# Designing a Binder for an Acyl Carrier Protein: Grease Beside Negative Charge

Our target is the acyl carrier protein from *Devosia*, a member of a family that carries growing acyl chains on a cofactor attached to a serine. The site poses a mixed chemical problem. Leu33, Leu42, Val44, Val45, Met49 and Phe64 offer greasy surface, while Glu52, Asp61, Glu67 and Glu70 bring negative charge, and Ser41 adds a small polar group. A binder must bury the first kind of surface without leaving the second unanswered.

Every structure and every outcome below comes from a prediction model; nothing here has been measured in an assay.

Target sequence: MATPVLEAIKHIVGDTLGLGARSEKLTASTPLLGHVPELDSLAVVQLAMAIEREFDLTIPDEDFGGELFETVGSLVAYVEARTGAALSVTA

The starting binder is a small helical protein that meets the target mostly through its third helix.

Starting binder: SNLQEELEELLRSYEEMKFTPEAFDEMEKKINEALEKAKKEGDEPSKEIERQLRLLKPRMLIDQYIFEKAHPEEWEEFLKKKNN

Co-folded model of the target and the binder:
Amino acid sequence: MATPVLEAIKHIVGDTLGLGARSEKLTASTPLLGHVPELDSLAVVQLAMAIEREFDLTIPDEDFGGELFETVGSLVAYVEARTGAALSVTA
Amino acid sequence: SNLQEELEELLRSYEEMKFTPEAFDEMEKKINEALEKAKKEGDEPSKEIERQLRLLKPRMLIDQYIFEKAHPEEWEEFLKKKNN
């Protein structure tokens, strides 16, 4: 099932990479870093900044050199873990 | 100060850089040194330079990660030489 985070990530990725209507074909399993020519290191930084702004996050330097950008799904999991998306728990 | 010239040289160097472990190590040191100088100066031109450096550093870390995954033997060889 698509989640609000997944849909937001697909939008951000599509916008950053200029995919247009192709952004609807993105799935959690879509490989990114190393598999998409448009996604060079500068584009990854732009993507990260958009994610930080959308979800009010700060991505530490150490996370840029890890698995975070390997797939759409790894981005979604990262954001969900930091926004408390495990359950709809509040207070 | 000449921090603007250092920033321009770092950006040019990065555009021309061949990805090797030595190049990544040198670039990281130069970025960190320029960041420290910009923080010490603290004037308006230096604050802008700091902002530009804070974009360059994550860019380099991503490129380094890709390189390490693609060329692990080269990275290991560099670490051995550095530890000698």

## Leu35Arg with Ile62Thr

Binder Leu35, on helix 2, has no steady target contact. Ile62, on helix 3, packs against target Leu33, Ser41, Val44 and Phe64. The mutant makes both replacements, and it outperforms the starting design in silico, so it becomes the incumbent. Arg35 now forms a salt bridge with Asp61, while Thr62 keeps only Ser41 and Val44. Opposite charges meeting at Asp61 probably help, but the pair doesn't show which replacement matters.

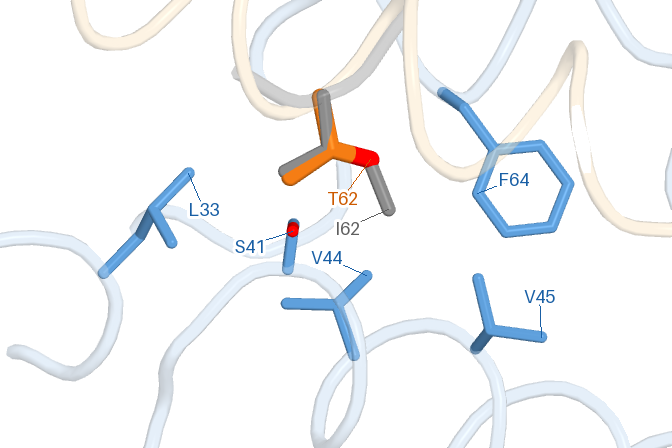
Binder Ile62Thr beside target Leu33, Ser41, Val44, Val45 and Phe64, with the old side chain gray, the new one orange and the target blue. Only one of the repeated predictions is pictured each time, with dashes for its possible hydrogen bonds; some don't hold up in repeat predictions, and the text doesn't count them.

## Pro58Glu with Arg59Tyr

Both positions sit on helix 3. Pro58 packs on target Asp61 and Phe64, and Arg59 on Ser41. With Glu58 and Tyr59 in place, computed binding goes down, and the incumbent stays. Tyr59 gains Leu42 and Val45, but Glu58 lies close to target Glu52. Two negative charges near each other are a likely cost, one that new salt bridges from binder Arg54 and Lys57 don't offset.

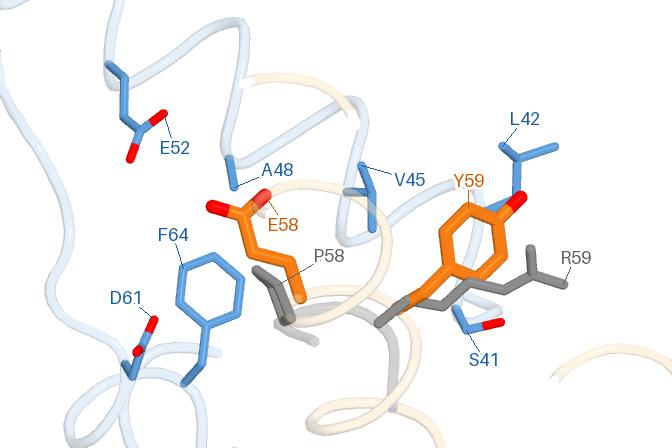
Binder Pro58Glu and Arg59Tyr beside target Ser41, Leu42, Val45, Ala48, Glu52, Asp61 and Phe64.

## Arg35Asn with Asp63Glu

Arg35 holds its salt bridge with target Asp61, and Asp63, on helix 3, hydrogen-bonds to Ser41. The mutant shortens one side chain and lengthens the other. Predicted binding is essentially unchanged, so the incumbent is kept. Asn35 loses the salt bridge, whereas Glu63 keeps the hydrogen bond and also packs on Ser41. Perhaps Glu works at 63 because it retains the acid group; the result also leaves the value of Arg35 in doubt.

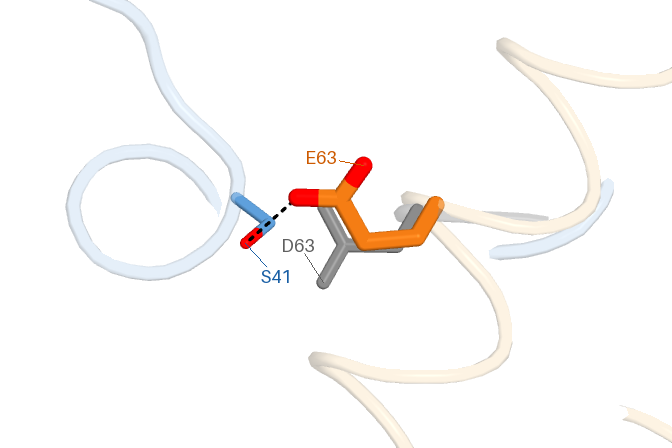
Binder Asp63Glu beside target Ser41.

## Leu3Pro with Leu55Phe

Leu3, on helix 1, has no steady contact with the target. Leu55, on helix 3, packs on Val45 and Met49. Replaced by Pro3 and Phe55, the pair is predicted to be advantageous, and this mutant is the new incumbent. Pro3 still touches nothing steadily, while Phe55 adds target Phe64. Nearby, binder Arg54 gains salt bridges with Glu52 and Asp61 and a hydrogen bond to the backbone of Ile59. The larger aromatic side chain plausibly covers more greasy surface, though Pro3 can't be ruled out as a contributor.

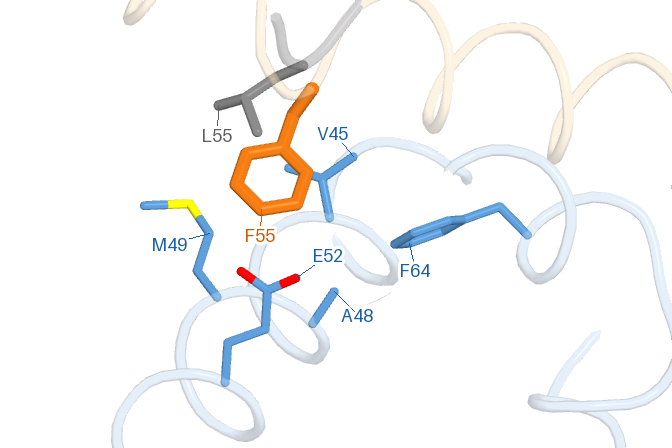
Binder Leu55Phe beside target Val45, Ala48, Met49, Glu52 and Phe64.

## Leu61Asn with Lys69Tyr

On helix 3, Leu61 packs on target Asp61 and Phe64, and Lys69 makes a salt bridge with Glu70. The replacements are Asn61 and Tyr69. This mutant ranks far worse, leaving the incumbent in place. Neither new side chain is placed reliably by the model, so there are no new contacts to interpret. Polar Asn is probably a poor substitute for Leu against Phe64.

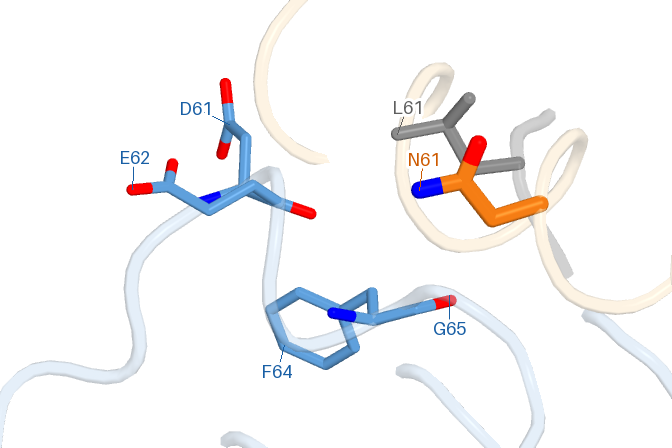
Binder Leu61Asn beside target Asp61, Glu62, Phe64 and Gly65.

## Leu61Glu with Tyr65Leu

Leu61 is replaced again, this time by Glu. Its partner, Tyr65, packs on target Leu33, Gly65, Gly66 and Glu70 and hydrogen-bonds to Glu70; here it becomes Leu. The combination is predicted to be severely damaging, and the incumbent survives. Again the model gives no trustworthy position for either new side chain. A negative Glu near target Asp61 is a likely part of the problem.

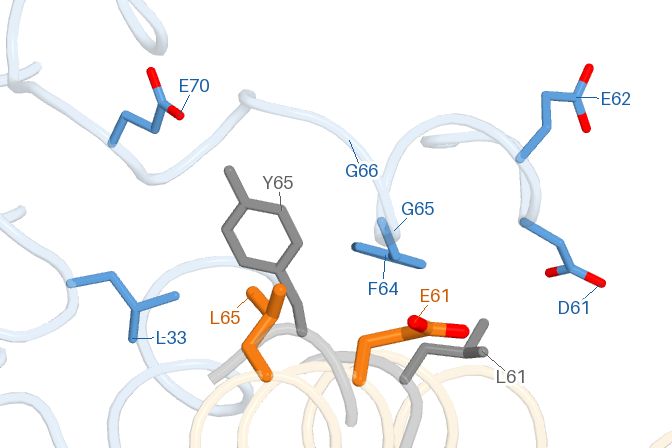
Binder Tyr65Leu and Leu61Glu beside target Leu33, Asp61, Glu62, Phe64, Gly65, Gly66 and Glu70.

## Arg35Gln with Lys57Arg

Two positively charged binder residues change: Arg35, with its salt bridge to target Asp61, and Lys57, on helix 3, which packs on that same Asp61. The mutant, carrying Gln35 and Arg57, underperforms the incumbent in silico and is set aside. Arg57 gains a salt bridge with Asp61 as Gln35 loses one, and Phe55 lets go of Phe64. These contacts don't settle which change costs most.

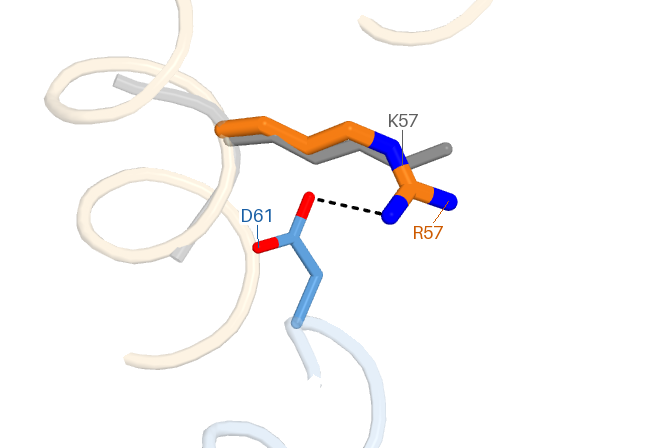
Binder Lys57Arg beside target Asp61.

## Arg59Met with Asp63Ile

Arg59 packs on target Ser41 and Leu42, and Asp63 hydrogen-bonds to Ser41. Met59 and Ile63 make both positions greasy. Predicted binding is greatly reduced, so the incumbent holds. Met59 makes only slight contact with Ser41 and Val45; Ile63 packs on Ser41 but cannot hydrogen-bond through its side chain, a probable loss beside a polar serine.

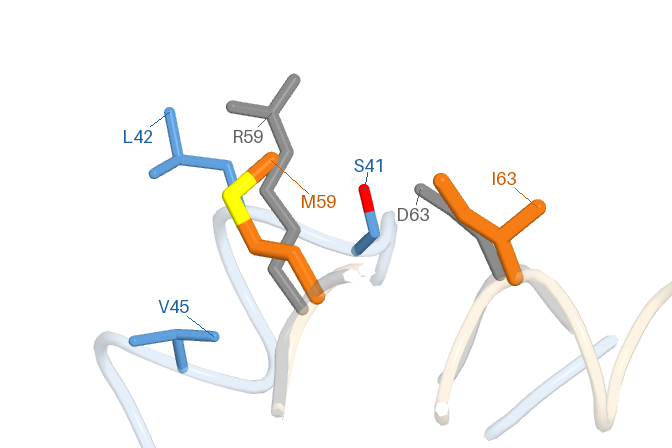
Binder Arg59Met and Asp63Ile beside target Ser41, Leu42 and Val45.

## Lys57Ser with Tyr65Ala

Here two helix 3 side chains are cut short. Lys57 packs on target Asp61; Tyr65 covers Leu33, Gly65, Gly66 and Glu70 and hydrogen-bonds to Glu70. With Ser57 and Ala65, the mutant ranks far worse than the incumbent, which remains. Ser57 has only a faint contact with Asp61, and Ala65 has none that lasts. Ala is presumably too small to replace the aromatic ring and lacks the hydroxyl.

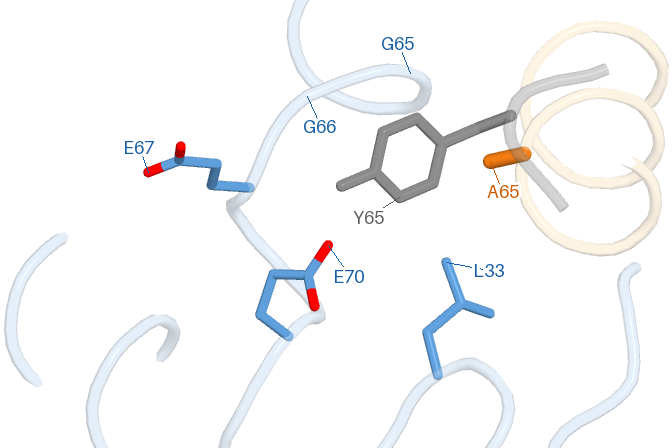
Binder Tyr65Ala beside target Leu33, Gly65, Gly66, Glu67 and Glu70.

## Arg54His with Phe55Leu

Arg54 bridges target Glu52 and Asp61 and hydrogen-bonds to the backbone of Ile59. Beside it, Phe55 packs on Val45, Met49 and Phe64. When they become His54 and Leu55, computed binding drops sharply; the incumbent is unchanged. His54 grazes Glu52, and Leu55 has only weak contact with Val45 and Met49. Losing both charge pairing and aromatic bulk is the likely trouble, in proportions the pair can't reveal.

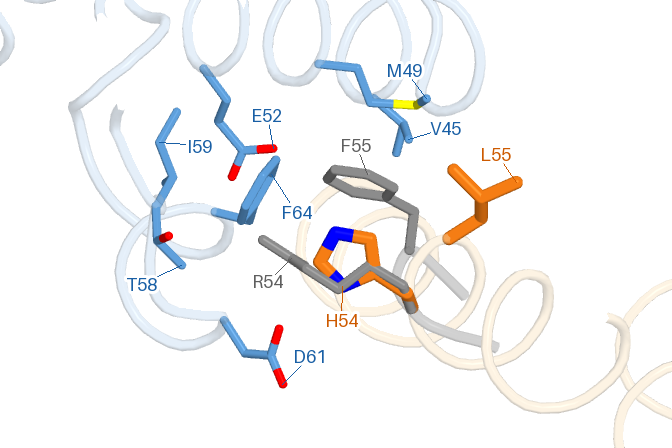
Binder Phe55Leu and Arg54His beside target Val45, Met49, Glu52, Thr58, Ile59, Asp61 and Phe64.

## Phe55Leu with Leu61Lys

Phe55Leu appears again, now alongside Lys in place of Leu61, which packs on target Asp61 and Phe64. Ranking worse, this mutant does not displace the incumbent. Leu55 holds Val45 and Met49 but not Phe64. Lys61 keeps Phe64 yet forms no salt bridge with Asp61, and Arg54 loses its own. The smaller side chain at 55 may simply cover less grease.

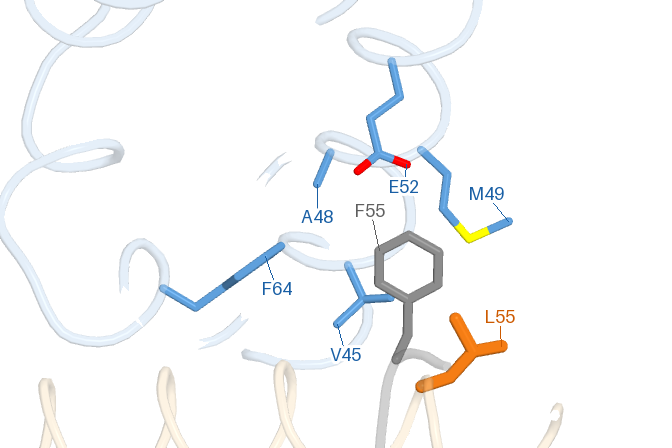
Binder Phe55Leu beside target Val45, Ala48, Met49, Glu52 and Phe64.

## Arg54Phe with Lys57His

Arg54, with its salt bridges to target Glu52 and Asp61 and its hydrogen bond to the Ile59 backbone, becomes Phe. Lys57, packed on Asp61, becomes His. Predicted binding is reduced, and the incumbent carries on. His57 does hydrogen-bond to Asp61, but Phe54 makes only slight contact there. An uncharged ring cannot answer two acids as Arg does, which probably contributes.

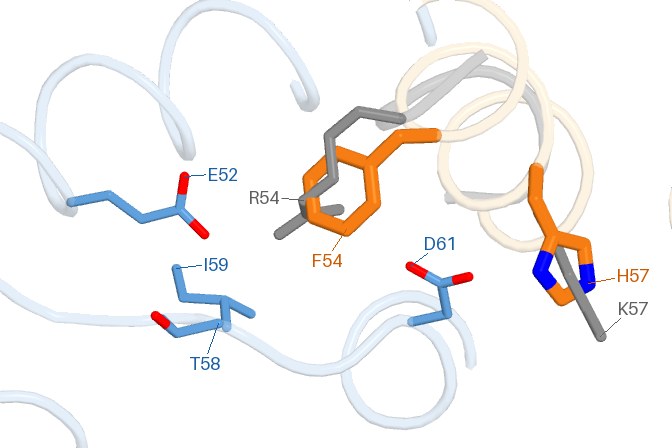
Binder Arg54Phe and Lys57His beside target Glu52, Thr58, Ile59 and Asp61.

## Pro58Phe with Arg59Tyr

Tyr59 returns, this time with Phe58. The residues they replace are Pro58, packed on target Asp61 and Phe64, and Arg59, packed on Ser41 and Leu42. The mutant outperforms the incumbent in silico and takes its place. Phe58 keeps both old contacts and adds Val45 and Met49; Tyr59 holds the same two residues as Arg59. The larger aromatic surface of Phe58 is a plausible source of the gain, though Tyr59 may share in it.

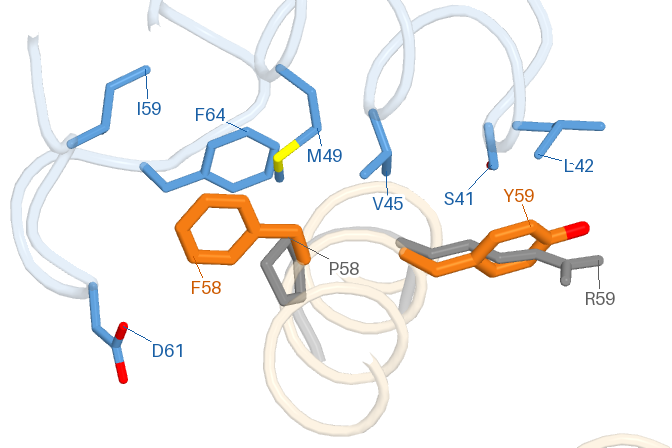
Binder Pro58Phe and Arg59Tyr beside target Ser41, Leu42, Val45, Met49, Ile59, Asp61 and Phe64.

## Lys57Gln with Tyr65Leu

In this incumbent, Lys57 packs on and salt-bridges target Asp61, while Tyr65 packs on Leu33, Gly66 and Glu67 and hydrogen-bonds to Glu70. Gln57 and Leu65 replace them. The result is predicted to be severely damaging, so the incumbent stands. Gln57 hydrogen-bonds to Asp61, and Leu65 still packs on Leu33. Leu cannot make the Glu70 hydrogen bond, however, and a new salt bridge from binder Lys69 to Glu70 evidently doesn't compensate.

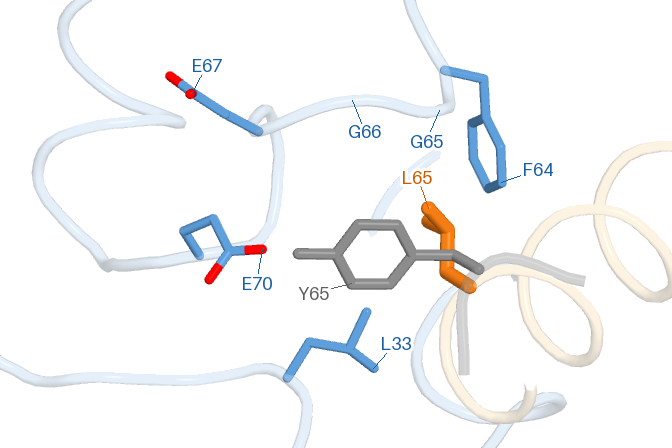
Binder Tyr65Leu beside target Leu33, Phe64, Gly65, Gly66, Glu67 and Glu70.

## Lys57Arg with Asp63Glu

Both replacements preserve charge: Lys57, in contact with target Asp61, becomes Arg, and Asp63, hydrogen-bonded to Ser41, becomes Glu. Even so, the mutant ranks worse, and the incumbent is retained. Arg57 keeps the salt bridge but not the packing, and Glu63 keeps its hydrogen bond while packing on Ser41. So modest a change in contacts doesn't clearly explain the drop.

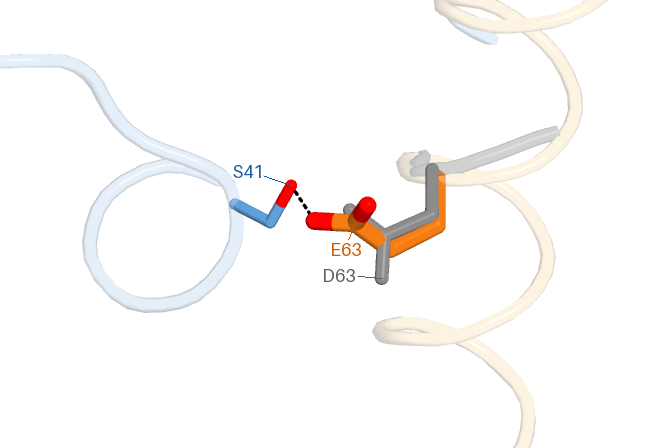
Binder Asp63Glu beside target Ser41.

## Phe55Asn with Tyr65Gln

Phe55 packs on target Leu42 and Val45; Tyr65 touches Leu33, Gly66 and Glu67 and hydrogen-bonds to Glu70. Both aromatics give way to amides, Asn55 and Gln65. Computed binding falls heavily, and the incumbent is not replaced. Asn55 scarcely meets Val45 and Met49. Gln65 keeps Leu33 and hydrogen-bonds to the Phe64 backbone, but loses Glu70. Small polar groups are likely poor cover for this greasy surface.

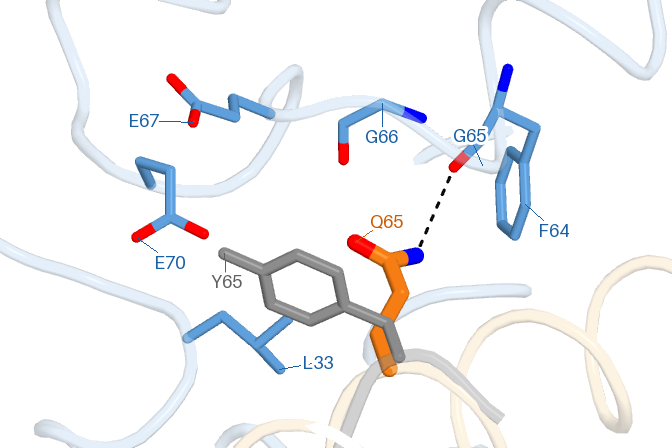
Binder Tyr65Gln beside target Leu33, Phe64, Gly65, Gly66, Glu67 and Glu70.

## The final design

The best design overall is the Pro58Phe and Arg59Tyr mutant, which also carries Pro3, Arg35, Phe55 and Thr62. It is predicted to bind far better than the starting design.

Final binder: SNPQEELEELLRSYEEMKFTPEAFDEMEKKINEAREKAKKEGDEPSKEIERQLRFLKFYMLTDQYIFEKAHPEEWEEFLKKKNN

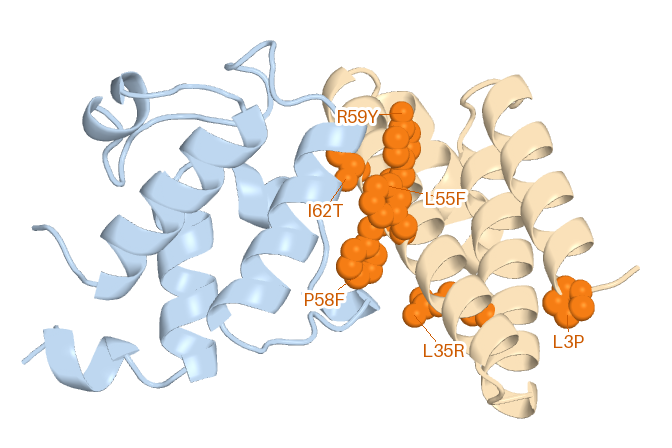
The whole final complex, with the target pale blue, the binder pale orange and the side chains that differ from the start shown as orange spheres.

## What this target wants from a binder

The predictions favor a third helix that combines aromatic bulk with well-placed charge. Position 65 wants Tyr, which joins greasy packing to a hydrogen bond with target Glu70; Leu, Ala and Gln all appear in mutants that rank far worse. Position 55 favors Phe over Leu or Asn, and position 58 favors Phe, while Glu there risks repulsion from Glu52. Position 61 is best left as greasy Leu, since Asn, Glu and Lys all accompany losses.

Around the acids, the predictions favor Arg at 54 and Lys at 57. Position 63 wants an acid that can hydrogen-bond to Ser41: Asp is the safer choice, Glu gives mixed results, and Ile accompanies a large loss. Tyr59 and Thr62 sit well in the final design, but their separate worth is unknown, as is that of Arg35.

Avoid negative charge near Glu52 and Asp61, and avoid small or purely polar side chains where an aromatic covers grease. Hold all of this with some caution: replacements always came in pairs, so each lesson rests on patterns across mutants rather than on any single change tested alone.